# Designing a minibinder for a bacterial DUF86 domain-containing protein

This site on a bacterial DUF86 domain-containing protein poses a mixed chemical problem: charged and polar groups on helices lie beside a loop bearing greasy side chains. A binder must bury the grease without stranding the charges.

Target sequence: MVDKEKIRSKIQFIQANILKLQQLKERPQEEFLRDFRNVEAAKHLLQVSIEAMLDIANHIIARNRWTTPATSADSFKILAEKGFFSPEELETFLKMIRFRNRIVPIYQAIDDKEIYHILQRSLDDFRVFMKRIILQLF

Starting binder, 90 residues: SAEDERRRERLIDLLLDRLEKAVGRRMPPDRREAAREWIERLPLEAVRRILRQARALARESGGRPLDEEALDELQMMAADAKREEDRRQQ

This is the structural model for those sequences.
């Protein structure tokens, strides 16, 4: 039903990104902020990892022929309805979507210090997502 | 085409103007240029959809600046449009 190899490939992509994000997380805040390349790398790696989570969710939804999500947030809500996530886990993943939205510089740019704060707190959230997908599908 | 490009530029300017009204203040020039560059990466149809929704929300608010929830809705539309465009290019 789902293409497990495609999902595994996306999980491996997220895992590789987490390793790079871990290196950035380990830098002291002043050192991290001193070089714009640290901030831009963190923003990019976080963004593409969240997009990969959405790729996984949308693949599962499409292969099961569930209701087509209207927004990215709907993708995670549908998986939660199908038993993939607890309500608390869903809340965390919805916060990740809102963070992805804030990287878009339409009306307010996200603060570099806030990027550092998110980096300190968010890597386990990716691991929880991958664990839940693995438990449900493998 | 040159005509399509000119139409696109006009729509982007309209959206930027609407976003300033939605927030309730003008963007600094460097912020506005950054927003333009980002919006230029979206498909024209997405720009039209976002502008239409921004106008609809403005009418619902009676022309007042939008609250955070309404602004987040526009931001979600923009981010989802960019995601869809990126996936089409893969």
């Amino acid at each position: 039903m789902v293409d497990k190899e495609k999902i595994r490939s996306k999980i491996q992509f997220i895992q590789a990104n987490i390793l790079k994000l871990q290196q950035l997380k380990e830098r002291p805040q002043e050192e991290f902020l001193r070089d714009f390349r640290n901030v831009e790398a963190a923003k990019h790696l976080l963004q593409v990892s969240i997009e990969a989570m959405l790729d996984i969710a949308n693949h599962i939804i499409a292969r099961n022929r569930w209701t087509t999500p209207a927004t990215s947030a709907d993708s995670f809500k549908i998986l939660a309805e199908k038993g993939f996530f607890s309500p608390e886990e869903l809340e965390t993943f919805l916060k990740m979507i809102r963070f992805r939205n804030r990287i878009v510089p339409i009306y307010q740019a996200i603060d570099d210090k806030e990027i550092y704060h998110i980096l300190q707190r968010s890597l386990d959230d990716f691991r929880v997502f991958m664990k839940r997908i693995i438990l449900q599908l493998f | 085409s040159a005509e399509d490009e000119r139409r696109r530029e006009r729509l982007i300017d309209l959206l930027l103007d609407r976003l300033e009204k939605a927030v309730g203040r003008r963007m600094p020039p460097d912020r506005r240029e950054a927003a333009r560059e980002w919006i230029e990466r979206l498909p024209l149809e997405a720009v039209r959809r976002i502008l239409r929704q921004a106008r609809a929300l403005a009418r619902e608010s009676g022309g007042r600046p939008l609250d955070e929830e309404a602004l987040d809705e526009l931001q979600m539309m923009a981010a989802d449009a960019k995601r869809e465009e990126d996936r089409r290019q893969q």

All structures, and all verdicts on binding, are computed rather than measured. Each mutant is made from the baseline, the best design so far, and compared with it. Residues belong to the binder unless marked as the target's.

## Arginine 31 to leucine, leucine 71 to isoleucine, aspartate 72 to valine

Leu71 rests on target Tyr107, which Arg31 and Asp72 only graze. What is the net effect on binding?

Prediction: a large net loss. No reliable complex emerges, so the cause cannot be traced. The baseline stays.

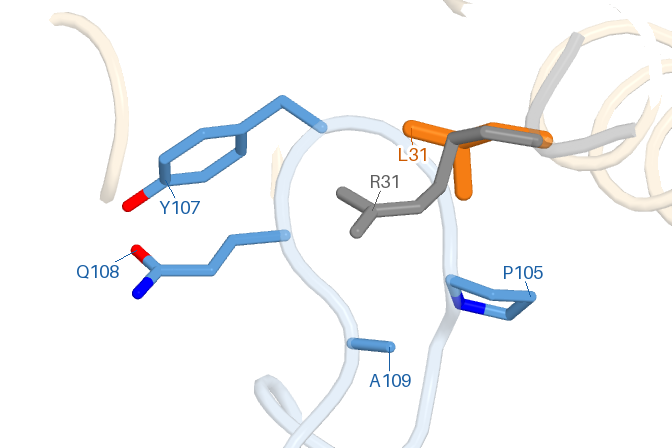
Arginine 31 to leucine, overlaid on the baseline pose near target Tyr107 and Gln108, with the old side chain gray, the new orange and the target blue. In every panel, a dashed line is a polar contact in that particular model; the description keeps to bonds found in a majority of the models.

## Leucine 19 to arginine, alanine 78 to lysine, alanine 79 to serine

Leu19 and Ala78 touch target Ile106; Ala79 meets target Arg100 and Asn101. Is this mutant worse at binding than the baseline?

Prediction: yes, far worse. It finds no convincing position and is dropped. Two new charges beside a greasy isoleucine may be costly.

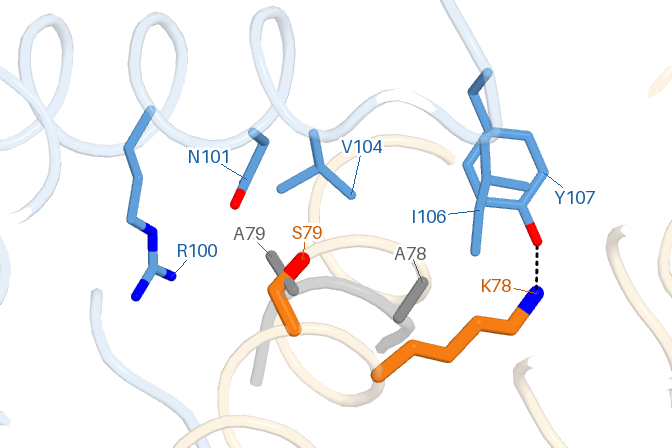
Alanine 79 to serine and alanine 78 to lysine, near target Arg100, Asn101 and Ile106.

## Alanine 35 to proline, methionine 76 to glutamate, aspartate 80 to proline

Ala35 brushes target Pro105 and Ile106. Met76 lies against target Thr71, Ile97 and Asn101. Asp80 hydrogen-bonds to target Ser72 and forms a salt bridge with target Arg100. Does this mutant attach better?

Prediction: no, far less well. Its placement is uncertain, and the baseline stays. Prolines plausibly disrupt both helices, and Asp80's charge is gone.

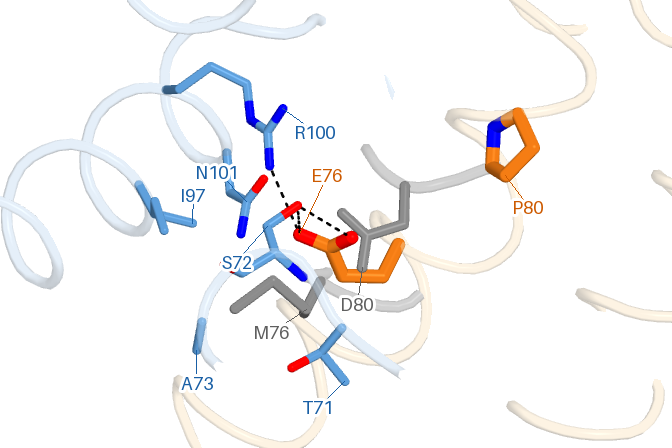
Methionine 76 to glutamate and aspartate 80 to proline, near target Ser72, Ile97 and Arg100.

## Valine 23 to glutamate, aspartate 72 to asparagine, glutamate 84 to arginine

Val23 leans on target Tyr107, Asp72 skims it, and Glu84 has no steady partner. What is the likely effect?

Prediction: likely a gain in binding, making this the baseline. Asn72 hydrogen-bonds to the target's Arg98 backbone and Asn101; its amide, unlike aspartate, can donate as well as accept. Glu23 adds a bond to the target's Gln108 backbone, while Arg84 remains free. The new bonds may explain the gain, but no mutation is isolated.

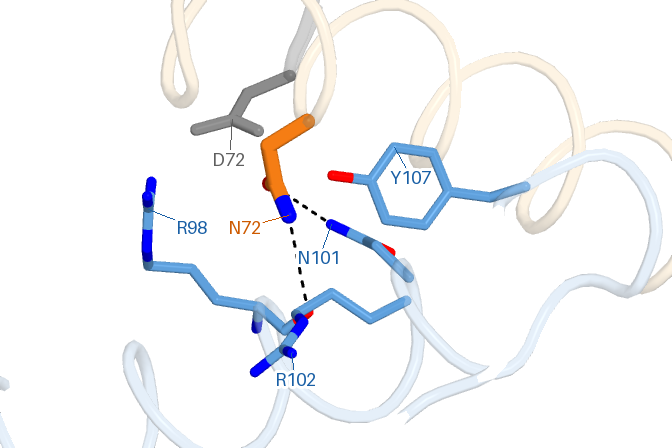
Aspartate 72 to asparagine, near target Arg98 and Asn101.

## Alanine 35 to isoleucine, asparagine 72 to serine, alanine 79 to glycine

Ala35 touches target Ile106, Asn72 bonds to target Arg98 and Asn101, and Ala79 meets target Arg100. Is this a worse binder than the baseline?

Prediction: yes, much worse. It has no dependable pose and is discarded. Serine may fall short of asparagine's partners, though either other mutation could be responsible.

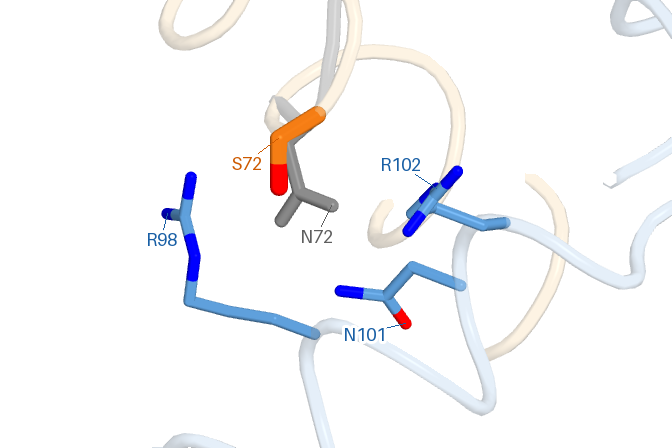
Asparagine 72 to serine, overlaid on the baseline pose near target Arg98 and Asn101.

## Arginine 83 to tyrosine

Arg83 forms salt bridges with target Glu51 and Asp55, but sits near the like charge of target Arg100. What is the net effect on binding?

Prediction: no net effect, so the baseline stays. Tyr83 lies against target Glu51, Leu54 and Asp55 and hydrogen-bonds to target Asp55 and Asn58. These contacts, with less repulsion, apparently offset the lost salt bridges.

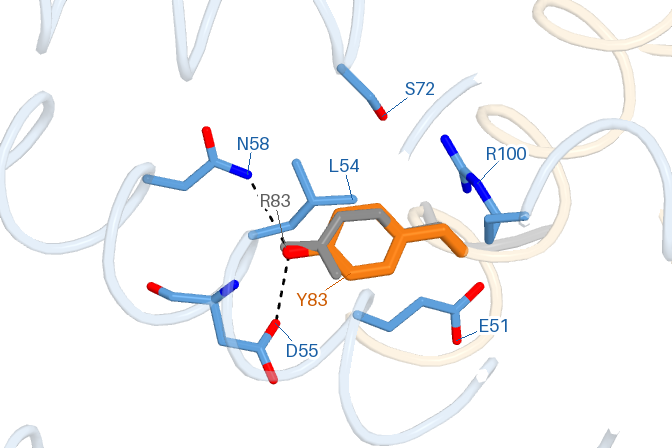
Arginine 83 to tyrosine, near target Glu51, Asp55 and Asn58.

## Glutamate 23 to alanine, aspartate 80 to glutamate, arginine 87 to serine

Glu23 contacts target Tyr107 and Gln108, Asp80 holds target Ser72 and Arg100, and Arg87 pairs with target Asp55. Is this mutant worse at binding?

Prediction: yes, far worse. It does not dock convincingly and is dropped. Shortening side chains at both ends of the interface may remove too much support.

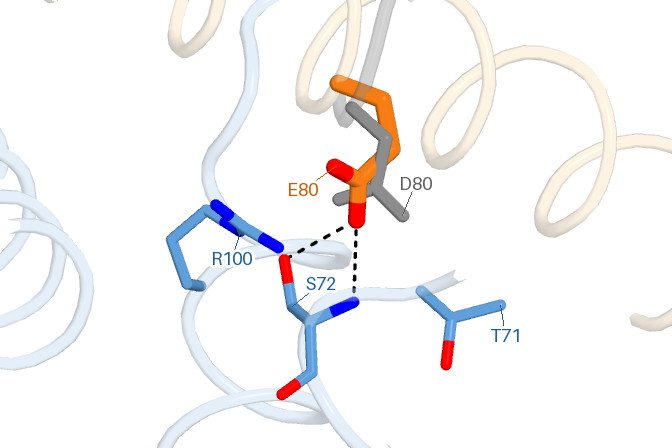
Aspartate 80 to glutamate, near target Ser72 and Arg100.

## Arginine 31 to phenylalanine, alanine 35 to leucine, methionine 76 to phenylalanine

Arg31 bonds to the target's Tyr107 backbone, Ala35 touches target Ile106, and Met76 meets target Thr71, Ala73, Ile97 and Asn101. Does this mutant attach better?

Prediction: no, far less well. No trustworthy complex forms, perhaps because the bulky replacements crowd the interface. The baseline stays.

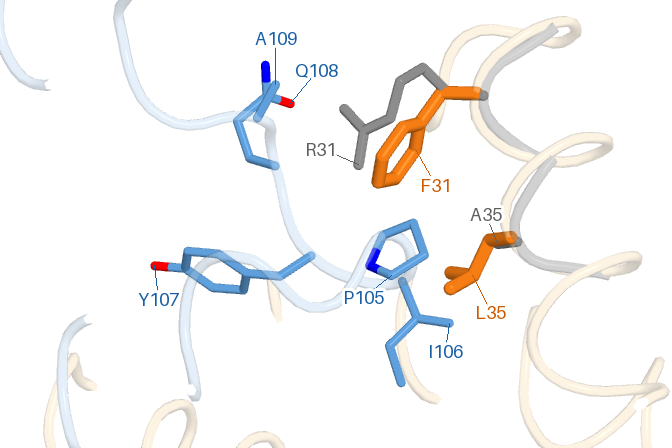
Arginine 31 to phenylalanine and alanine 35 to leucine, overlaid on the baseline pose near target Ile106 and Tyr107.

## Methionine 76 to glycine

Met76 spans target Thr71, Ala73, Ile97 and Asn101. What is the likely effect?

Prediction: likely a gain in binding, and this becomes the baseline. Gly76 hardly reaches the target, but Leu19 now meets target Tyr107 and the Asn72 backbone bonds to target Asn101, although Arg31 loses a hydrogen bond. Removing bulk may let the helix settle better.

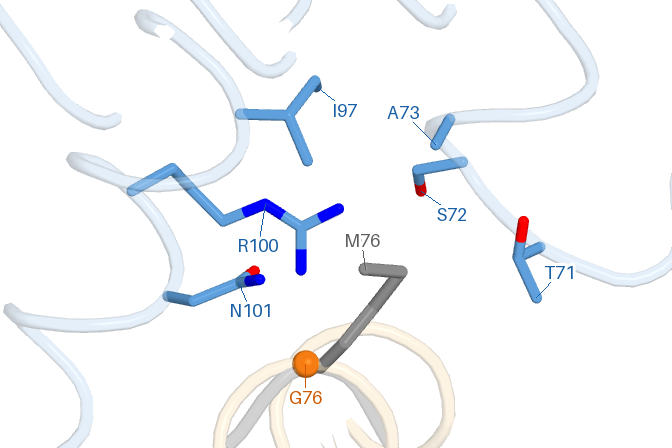
Methionine 76 to glycine, near target Thr71, Ile97 and Asn101.

## Arginine 26 to proline

Arg26 sits in a loop without lasting target contact. Is this a worse binder?

Prediction: no, about the same, so the baseline stays. Pro26 also has no partner, and loops often accommodate proline.

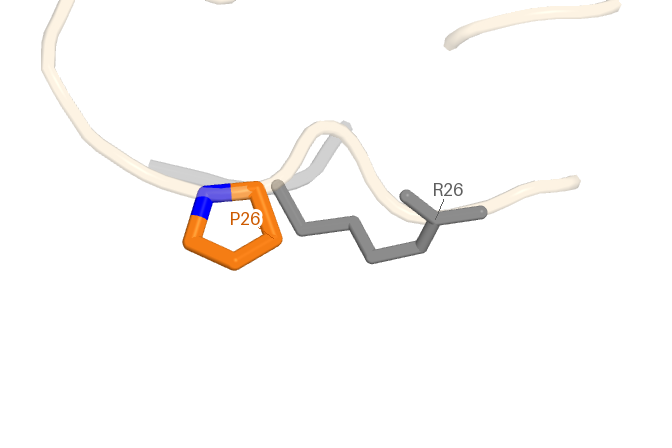
Arginine 26 to proline, with no target residue close enough to draw.

## Arginine 25 to lysine

Arg25, in that loop, hydrogen-bonds to target Gln108. What is the net effect on binding?

Prediction: no net effect, and Arg25 stays. Lysine keeps the bond, suggesting that either long, positive donor serves.

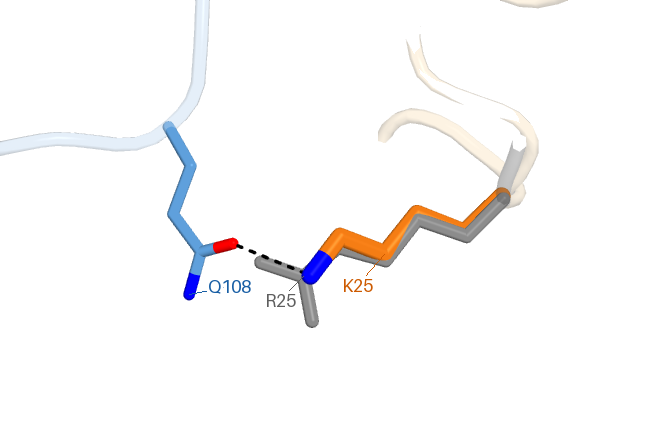
Arginine 25 to lysine, near target Gln108.

## Arginine 31 to lysine, leucine 74 to methionine, alanine 79 to leucine

Arg31 rests on target Tyr107 and Gln108, Leu74 grazes that tyrosine, and Ala79 meets target Arg100. Is this mutant worse at binding?

Prediction: yes, far worse, and it is dropped. Lys31 and Met74 make little or no contact. Leu79 also reaches target Asn101 and Val104, but Leu19 loses target Ile106 and Tyr107. Bulk at 79 may pry the surfaces apart.

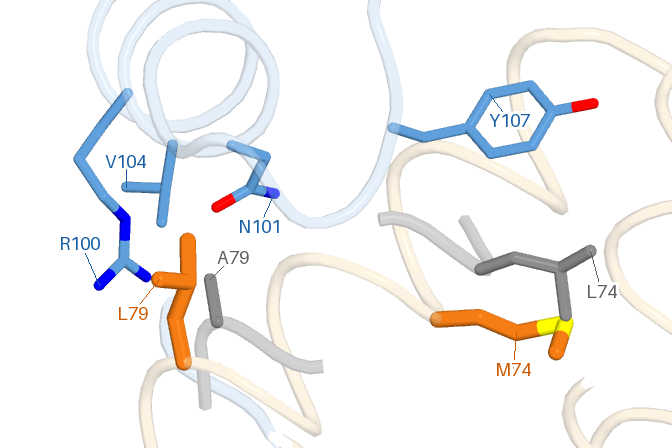
Alanine 79 to leucine and leucine 74 to methionine, near target Arg100, Val104 and Tyr107.

## Glutamate 23 to leucine

Glu23 lies against target Tyr107. Does this mutant attach better?

Prediction: no, about as before, so Glu23 stays. Leucine covers the same ring, suggesting that the charge is dispensable.

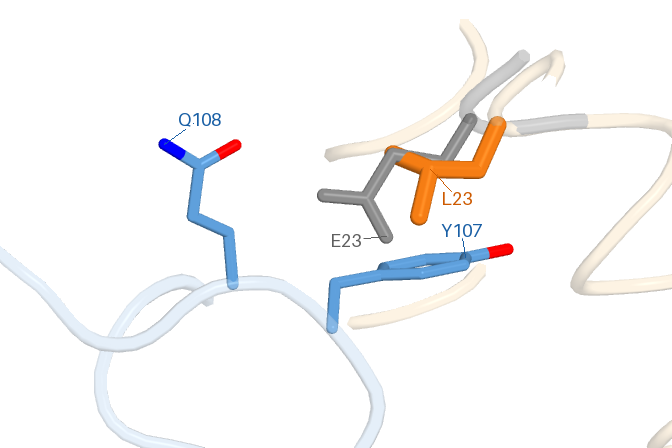
Glutamate 23 to leucine, near target Tyr107 and Gln108.

## Glutamine 75 to methionine, aspartate 80 to glutamate, arginine 83 to glycine

Gln75 touches target Asn101 and Tyr107, Asp80 holds target Ser72 and Arg100, and Arg83 bridges target Glu51 and Asp55. What is the likely effect?

Prediction: likely a loss in binding; the baseline stays. Met75 adds target Ile106 and Glu80 keeps aspartate's bonds, but Gly83 contacts nothing. Emptying that position is a plausible cause.

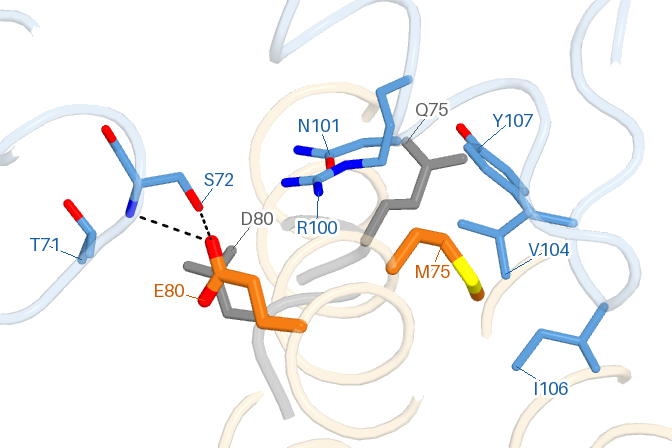
Glutamine 75 to methionine and aspartate 80 to glutamate, near target Ser72, Arg100 and Ile106.

## Arginine 25 to leucine, leucine 71 to isoleucine, arginine 87 to tyrosine

Arg25 bonds to target Gln108, Leu71 rests on target Tyr107, and Arg87 pairs with target Asp55. Is this a worse binder?

Prediction: yes, much worse, and it is discarded. Ile71 keeps its contact, but Leu25 and Tyr87 find no partners and Leu19 loses the target loop. These losses probably add up.

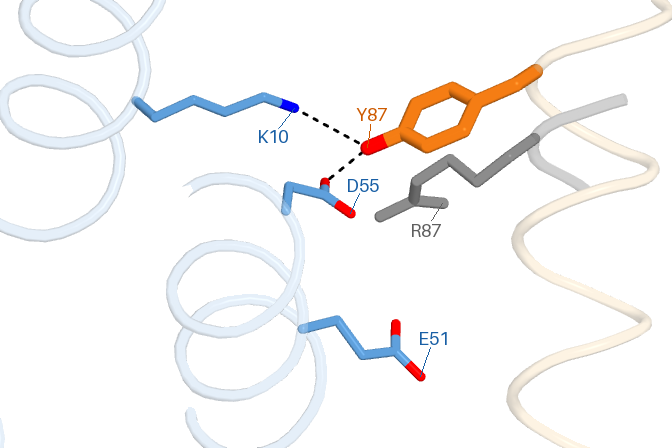
Arginine 87 to tyrosine, near target Lys10 and Asp55.

## Arginine 25 to valine, aspartate 80 to glycine, arginine 83 to histidine

Arg25 bonds to target Gln108, while Asp80 and Arg83 form salt bridges with target Arg100, Glu51 and Asp55. What is the net effect on binding?

Prediction: a large net loss; the baseline stays. Val25 and Gly80 give up their bonds. His83 hydrogen-bonds to target Asp55, which seems too little to replace the polar network.

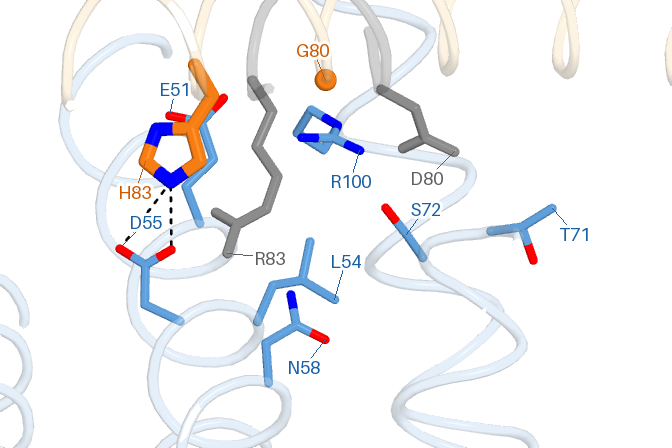
Arginine 83 to histidine and aspartate 80 to glycine, near target Asp55, Ser72 and Arg100.

## Arginine 31 to glutamate, glutamine 75 to glycine, arginine 83 to tyrosine

Arg31 touches target Tyr107 and Gln108, Gln75 meets target Asn101 and Tyr107, and Arg83 bridges target Glu51 and Asp55. Is this mutant worse at binding?

Prediction: no, it is better, and all three mutations are kept. Glu31 lets go, Gly75 makes only glancing contact, and Tyr83 again bonds to target Asp55 and Asn58. The backbones of Leu71 and Ala79 gain hydrogen bonds to target Tyr107 and Arg100, respectively, hinting at a closer fit. Tyr83 alone was neutral on an earlier baseline, so credit stays with the combination.

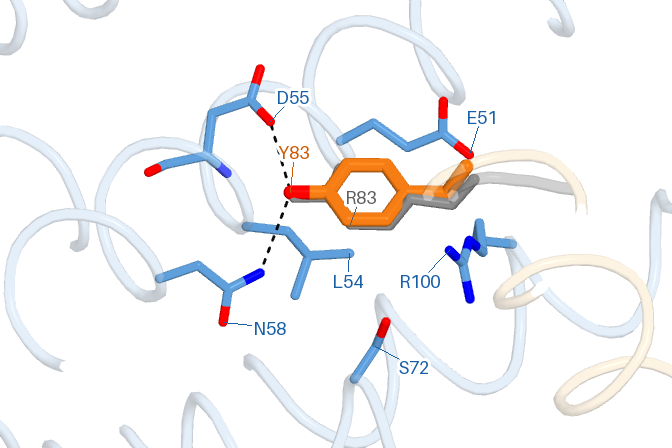
Arginine 83 to tyrosine, near target Leu54, Asp55 and Asn58.

## What this target wants from a binder

The best design carries Glu23, Glu31, Asn72, Gly75, Gly76, Tyr83 and Arg84. It has a confidently modelled interface and is predicted to bind far better than the start.

Final binder: SAEDERRRERLIDLLLDRLEKAEGRRMPPDEREAAREWIERLPLEAVRRILRQARALARESGGRPLDEEALNELGGMAADAKYREDRRQQ

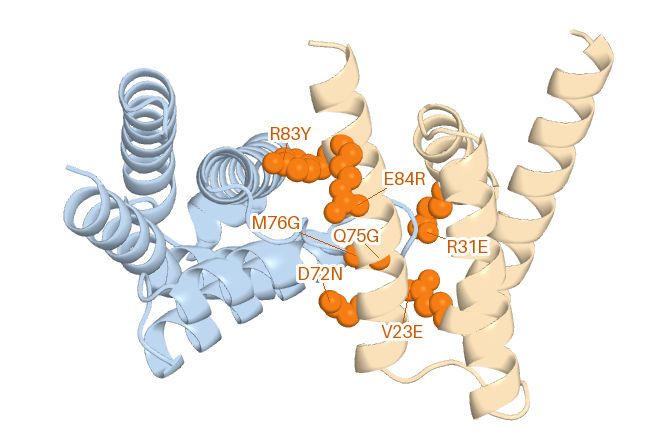
The final complex, with the target pale blue, the binder pale orange and the changed side chains as orange spheres.

The predictions favor nonpolar cover for the target's Val104 to Tyr107 loop, supplied by Leu19, Trp38, Ile39 and Leu71, with glutamate or leucine at 23. Along the binder's fourth helix they favor small residues facing the target: glycine at 76, and probably glycine at 75 and alanine at 79.

Polar partners complete the modelled interface: Asn72 for target Arg98 and Asn101, Asp80 for target Ser72 and Arg100, and tyrosine or arginine at 83, plus Arg87, for target Asp55.

The predictions discourage charges beside target Ile106, prolines within helices, bulk at 35, 76 or 79, and stripping the polar side chains from 80, 83 or 87. Most of these warnings come from combined mutations, so each remains an inference.